# Mutating a nanobody against a MarR family protein

The target was a MarR family protein from Chloroflexota, possibly a single domain of it: MAEWSLFTNHANVLLAITRNPDIRLRELAAEVGISERAVKRIVADLERAGYLQRERHGRRNHYQINTEAAVATPIARGVHLGALITALLPMIAQSI

The starting binder was this nanobody, numbered sequentially like the target: EVQLVESGGGLVQAGGSLRLSCVASGITISGRVMAWYRQPPGNERDWVATIFQDLTNYADSVKGRFTVSRDNAKNTLYLQMNSLEPEDTATYYCWDQRNKIWGQGTLVTVSS

This is the structural model for those sequences.
Amino acid sequence: MAEWSLFTNHANVLLAITRNPDIRLRELAAEVGISERAVKRIVADLERAGYLQRERHGRRNHYQINTEAAVATPIARGVHLGALITALLPMIAQSI
Amino acid sequence: EVQLVESGGGLVQAGGSLRLSCVASGITISGRVMAWYRQPPGNERDWVATIFQDLTNYADSVKGRFTVSRDNAKNTLYLQMNSLEPEDTATYYCWDQRNKIWGQGTLVTVSS
Repeated sequence: MAEWSLFTNHANVLLAITRNPDIRLRELAAEVGISERAVKRIVADLERAGYLQRERHGRRNHYQINTEAAVATPIARGVHLGALITALLPMIAQSI
Repeated sequence: EVQLVESGGGLVQAGGSLRLSCVASGITISGRVMAWYRQPPGNERDWVATIFQDLTNYADSVKGRFTVSRDNAKNTLYLQMNSLEPEDTATYYCWDQRNKIWGQGTLVTVSS
């Protein structure tokens, strides 16, 4: 049963990738607290929506976040992914 | 091995400016989440600024005075500090989020 959260798992996966764009699926699953199968599905959703692109760099994927991607929301217009990420930058660069 | 080395700190008069540098080795910093923190004497480290790709954000206390940037060709992160105040006195640290590595710090002292 999914724990209630202000952020969806899609949002948490996207933020974890922002923190480490070379993250492996197992690491991503552990950080977000969901299965690898769920992470695979979420990454595919994010790619399909145009929020990120995946590139093969050797044996690892490298992710590029599309900060210009439009974010669909029923309550606002002209919201771009970069604006949302900017608001979260203080928490994304967590110190030890 | 990843290493971050800060420089450019020193003594400066209130109202003055300094530019700090953080030279990275062992990683390419282009597009990464990088940050500046500062530790005032006898206090904890405080977040100052973060950069990710072309996005930046700042602590309220430094907005409008400080600018974070990077030079990919030199693999160097910068912090331009203008209109310095005595409260800005601190050791400034560079932070790499992906590898969770600090630099050794550079001391900035702002005199009245």

All structures and effects on binding described here were computed, and none has been tested experimentally.

## R32L and R98K

With R32L and R98K, predicted binding was stronger, and this variant became the template for further mutations. In CDR1, R32 had formed a salt bridge with target D22, whereas L32 rested against the nonpolar ring of target P21. In CDR3, K98 kept its predecessor's bridge to D22, lost a hydrogen bond to target N20, and escaped a close approach to the positively charged target R60. Better nonpolar contact and less repulsion could both have contributed.

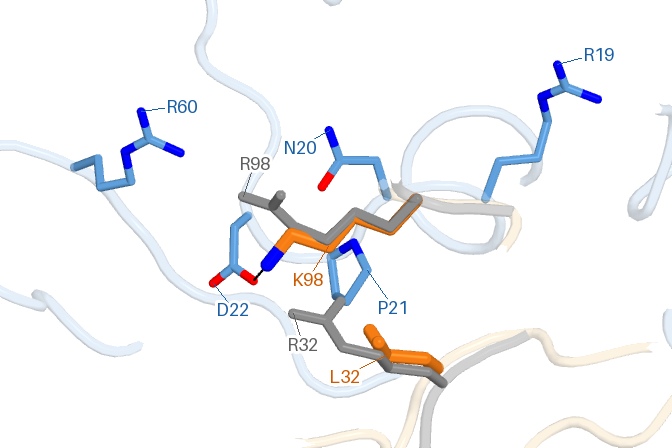
R32L and R98K near target N20, P21, D22 and R60, with old side chains gray, new ones orange and target residues blue. The close-ups each come from a single predicted structure, whose polar contacts are dashed; some don't hold up in repeat predictions, and the text doesn't count them.

## V33T

V33T left predicted binding about the same and was not kept. In CDR1, valine had touched target T18, I92 and A93. The similarly shaped threonine hydrogen-bonded to the T18 backbone but lost I92, while binder F52 lost target I85. Gains and losses may have cancelled.

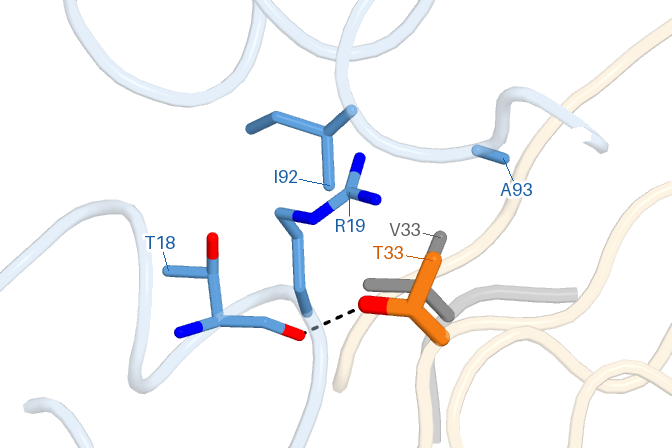
V33T beside target T18, I92 and A93.

## V33N and L55F

Together, V33N and L55F made predicted binding much weaker, and the binder could not be placed reliably. L55, in CDR2, had sat against target T67, G82 and I85. A ring might crowd that site, or polar asparagine might poorly replace valine.

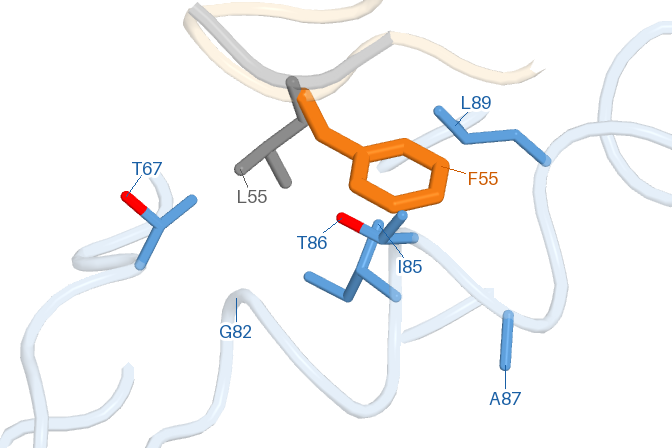
L55F overlaid on the template's pose, near target T67, G82 and I85.

## A35G and F52Y

Predicted binding was weaker with A35G and F52Y. In CDR2, Y52 retained phenylalanine's contacts with target T18, I65 and I85. In CDR1, glycine gave up alanine's marginal contact with target A93, which binder V33 and W95 also lost, although other contacts formed. Either the added hydroxyl or the missing methyl group could have been responsible.

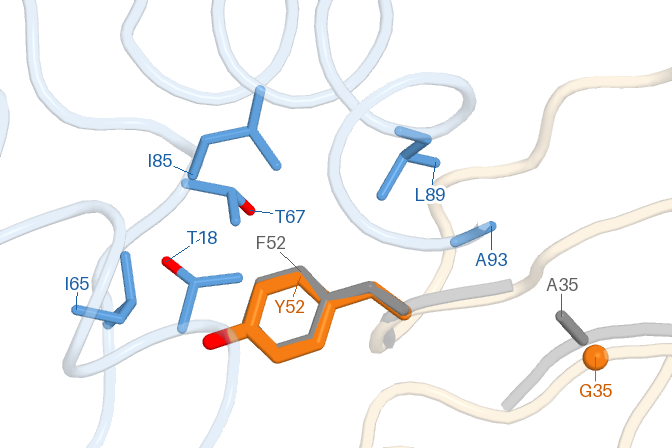
A35G and F52Y with target T18, I65, I85 and A93.

## F52N and L55R

F52N with L55R gave much weaker predicted binding and no dependable model of the complex. Both original side chains had met target I85, and polar or charged replacements probably suited that greasy surface poorly.

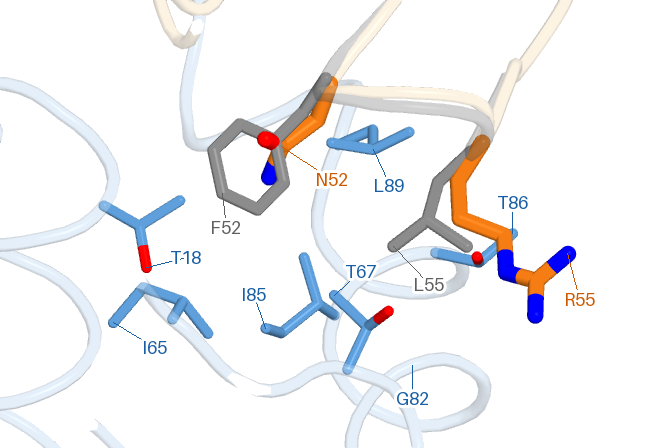
F52N and L55R superimposed on the template's pose, near target I65, G82 and I85.

## F52I

F52I alone weakened predicted binding sharply, leaving the binder's placement uncertain. Isoleucine is nonpolar, so hydrophobicity was evidently not enough. Its shorter, branched side chain probably could not span target T18, I65 and I85 as the flat ring had.

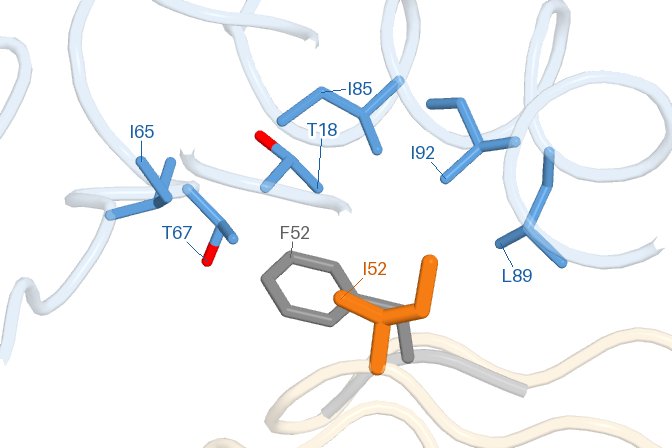
F52I near target T18, I65 and I85.

## F52Q

Predicted binding was also much weaker with F52Q, and no convincing arrangement emerged. Glutamine has some reach, but its flexible chain and polar tip seemed a poor substitute for a ring against the target's isoleucines.

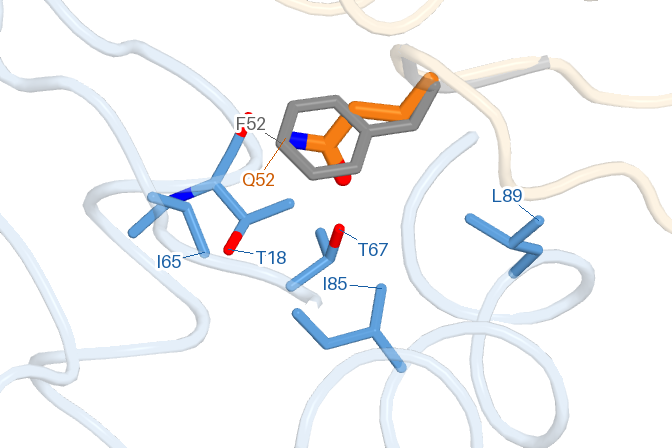
F52Q placed on the template's pose, beside target T18, I65 and I85.

## T50I

T50I strengthened predicted binding and became the template. In CDR2, threonine had touched target L89 and A93; isoleucine kept both and reached I92. Replacing a hydroxyl with extra hydrocarbon plausibly suited this nonpolar helix face. Binder Y37 and W95 also gained target I96, while binder V33 lost I92 and A93.

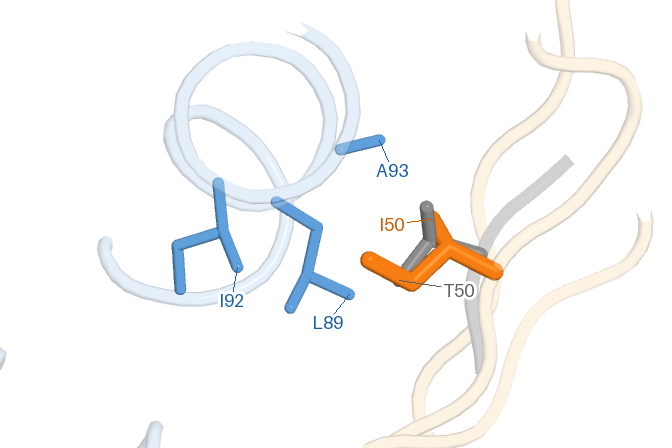
T50I against target L89, I92 and A93.

## N57I and K98N

The variant carrying N57I and K98N had much weaker predicted binding. In CDR2, I57 touched target T86, L89 and P90 but could not reproduce asparagine's hydrogen bond to the T86 backbone. N98 hydrogen-bonded to target N20 but gave up the D22 salt bridge. Either lost polar interaction might have mattered.

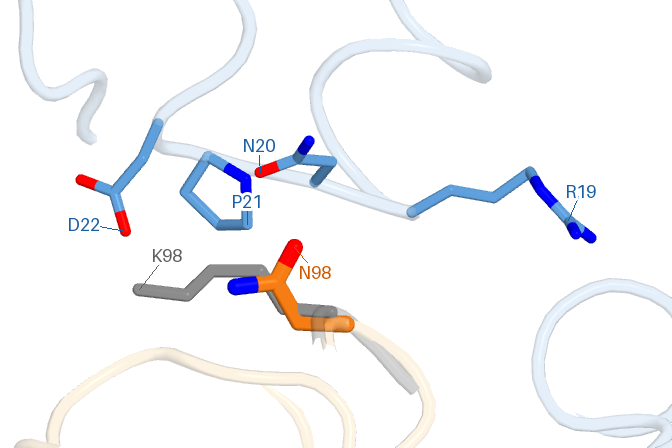
K98N beside target N20 and D22.

## F52S and N57S

F52S and N57S left predicted binding far weaker. Tiny S52 touched target L89 instead of T18, I65 and I85, and S57 lost the hydrogen bond to the target's T86 backbone. Binder L32 and V33 also lost target P21 and T18, respectively, suggesting that the interface had shifted.

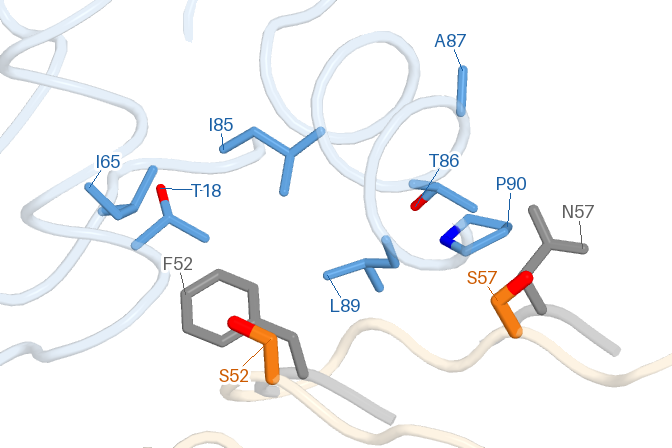
F52S and N57S among target T18, I65, I85, T86 and L89.

## L55E and K98Y

Predicted binding fell steeply with L55E and K98Y. E55 hydrogen-bonded to target T86 and stayed by G82, but lost T67 and I85. Y98 still touched target N20 and D22 but had no charge for a salt bridge. The new hydrogen bond apparently did not repay these losses.

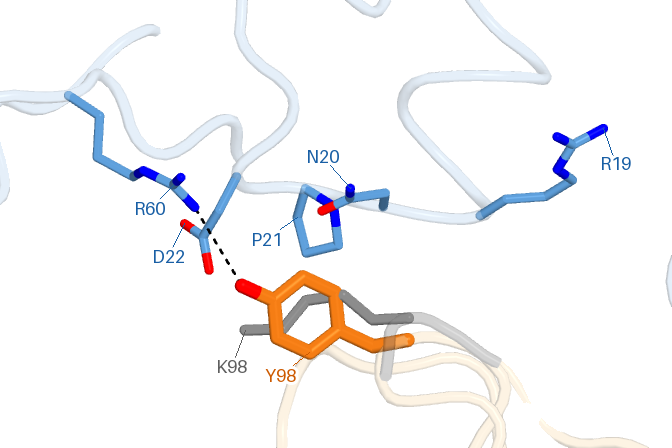
K98Y near target N20 and D22.

## F52E and N57F

Combining F52E with N57F made predicted binding much weaker, with no trustworthy binding geometry. A carboxylate replaced the ring that had covered the target's isoleucines, and a ring replaced the amide that had bonded to its T86 backbone. Both were plausible mismatches.

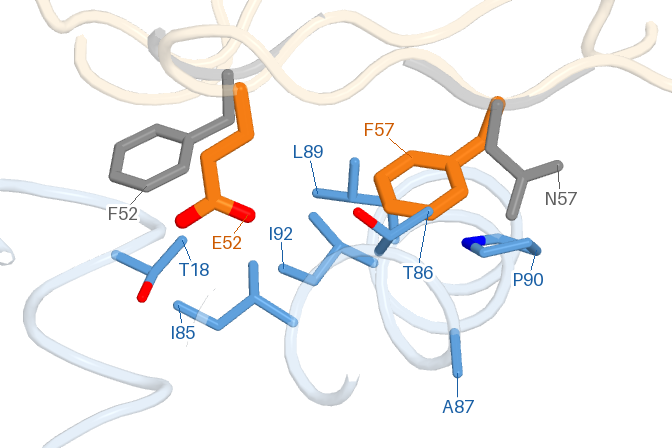
F52E and N57F overlaid on the template's pose, near target T18, I85 and T86.

## L55I

With L55I, predicted binding was weaker. Isoleucine kept target T67 and G82 but exchanged I85 for T86. Because the two side chains are isomers, the result pointed to shape: leucine, branching farther from the backbone, seemed better able to reach I85.

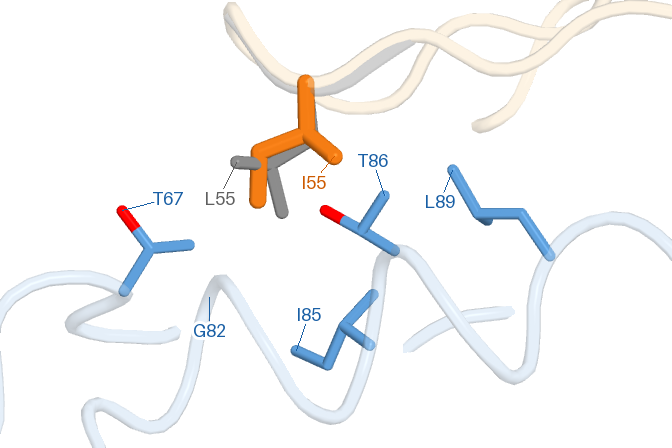
L55I with target T67, G82, I85 and T86.

## V33N and L55Y

V33N with L55Y produced far weaker predicted binding, and the complex could not be modeled with confidence. Tyrosine may have been too bulky beside target G82 and I85. However, V33N had also accompanied L55F, so asparagine near target T18 remained a suspect.

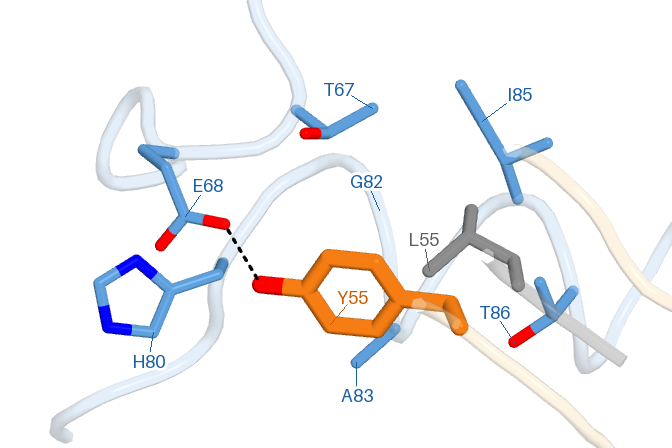
L55Y near target T67, G82 and I85.

## Q53T

Q53T made no clear difference to predicted binding, and the template stayed. In CDR2, glutamine had hydrogen-bonded to the backbone of target I65, while threonine only grazed target T67. That bond therefore appeared dispensable.

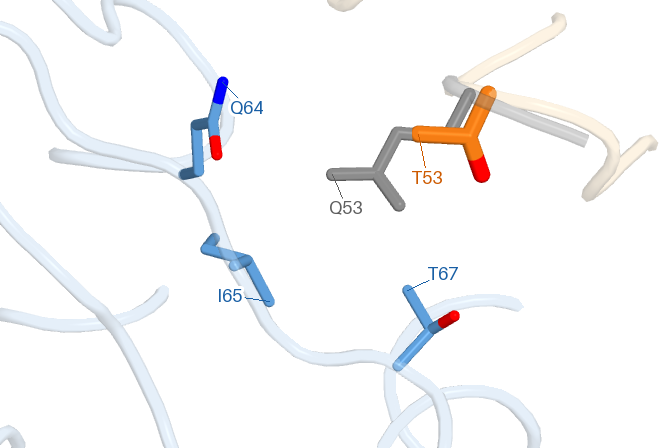
Q53T beside target I65 and T67.

## V33T and Y58E

Predicted binding became stronger with V33T and Y58E, and both entered the template. T33 replaced valine's simple contact with target T18 with a hydrogen bond to its backbone, and binder Q53 settled against target I65. Position 58, in CDR2, made no consistent target contact before or after.

V33T had been neutral earlier, but with I50 present, valine no longer had an I92 contact to lose. That context or an indirect effect of E58 could explain the gain; this variant did not separate them.

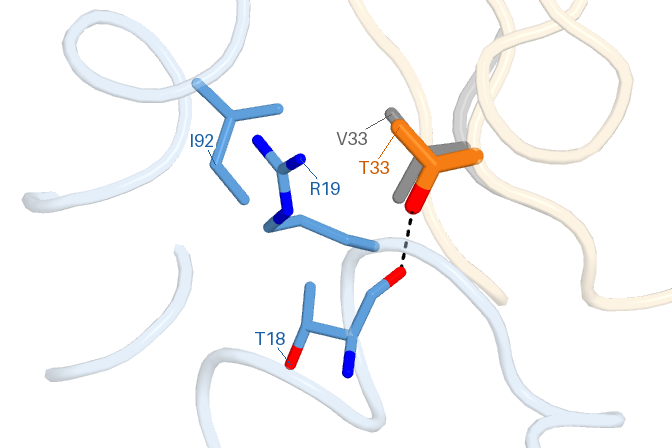
V33T near target T18, R19 and I92.

## L55Y and N57D

L55Y and N57D weakened predicted binding greatly and left the binder without a credible position. Tyrosine again brought bulk to leucine's site, this time without V33N. Aspartate, however, lacks the amide donor that asparagine probably offered the target's T86 backbone, so the cause stayed ambiguous.

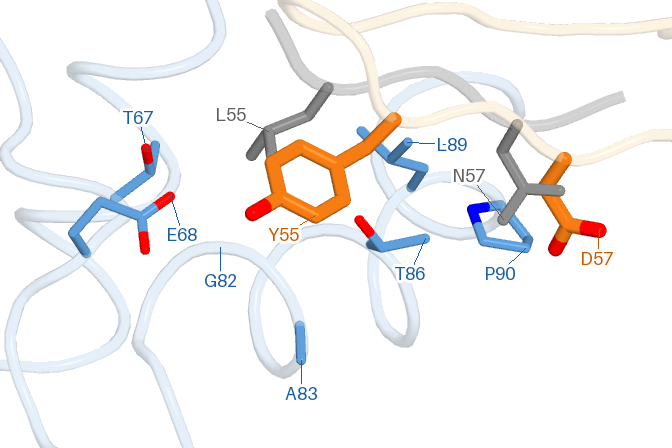
L55Y and N57D near target T67, G82, T86 and L89.

## I50T and Q53R

With I50T and Q53R, predicted binding was much weaker and the docking unresolved. The reversion removed the side chain that had covered target L89, I92 and A93. Since earlier designs had docked with T50, the long, charged arginine near target I65 may have added to the damage.

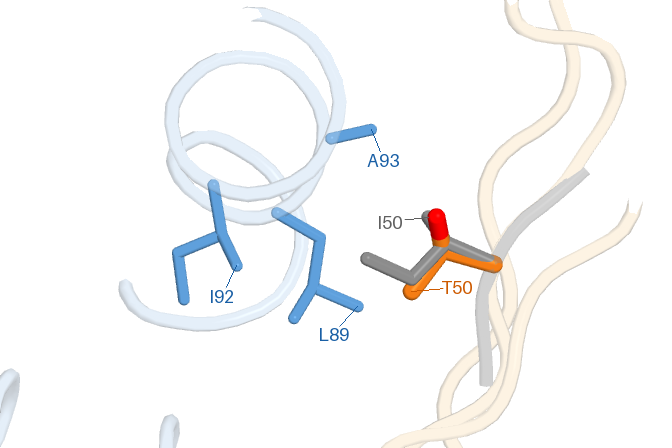
I50T superimposed on the template's pose, beside target L89, I92 and A93.

## F52L and T56N

Far weaker predicted binding followed F52L and T56N. L52 kept target T18 and gained L89 but lost I65 and I85, and binder T33 lost its hydrogen bond. In CDR2, position 56 only skimmed target T86 and L89 either way, making the missing ring the likelier cause.

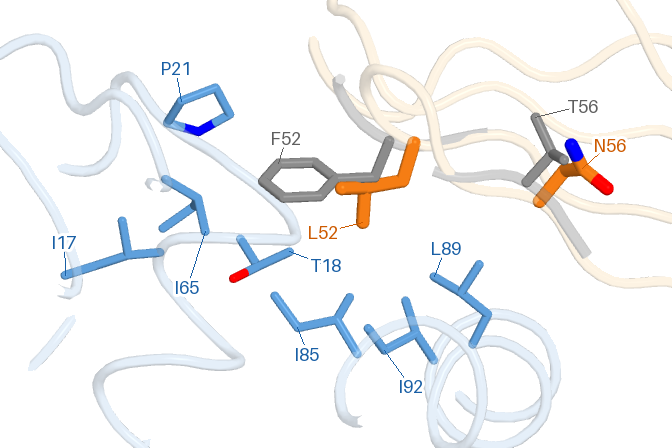
F52L and T56N with target T18, I65, I85 and L89.

## The final design

The best design carried R32L, V33T, T50I, Y58E and R98K. Its predicted binding was much stronger than the starting nanobody's, and its interface was modeled with confidence.

Its sequence was: EVQLVESGGGLVQAGGSLRLSCVASGITISGLTMAWYRQPPGNERDWVAIIFQDLTNEADSVKGRFTVSRDNAKNTLYLQMNSLEPEDTATYYCWDQKNKIWGQGTLVTVSS

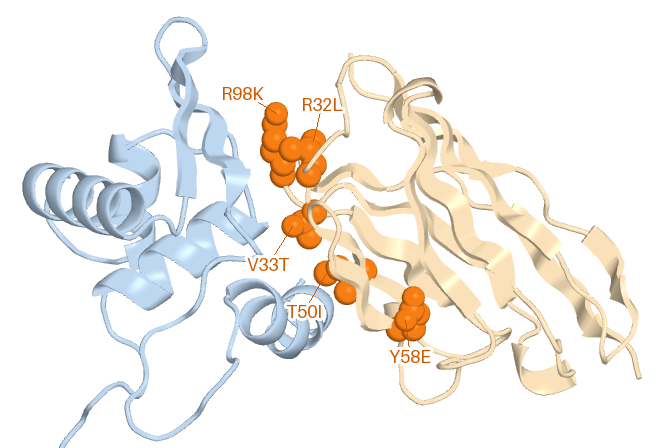
The final complex, with the target pale blue, the binder pale orange and mutated side chains as orange spheres.

## What this target wants from a binder

The predictions favored a closely fitted nonpolar core in CDR2: a phenylalanine ring at 52 against target T18, I65 and I85, leucine at 55 against T67, G82 and I85, and isoleucine at 50 against L89, I92 and A93. Binder Y37, W47, W95 and W102 extended the contact across target P90, A93 and I96, but were never varied.

Around that core, the favored design had hydrogen bonds from binder T33 and N57 to the target's T18 and T86 backbones, nonpolar L32 against target P21, and positively charged K98 paired with target D22. Support for these came from paired mutations and was less direct. Binder position 53 tolerated threonine.

The predictions argued most clearly against losing the ring at binder position 52, even to another hydrophobic residue, and against reshaping L55. They also disfavored variants with aromatic or charged residues at 55, asparagine at 33, a replacement for N57 or an uncharged residue at 98, although each of those carried a second mutation.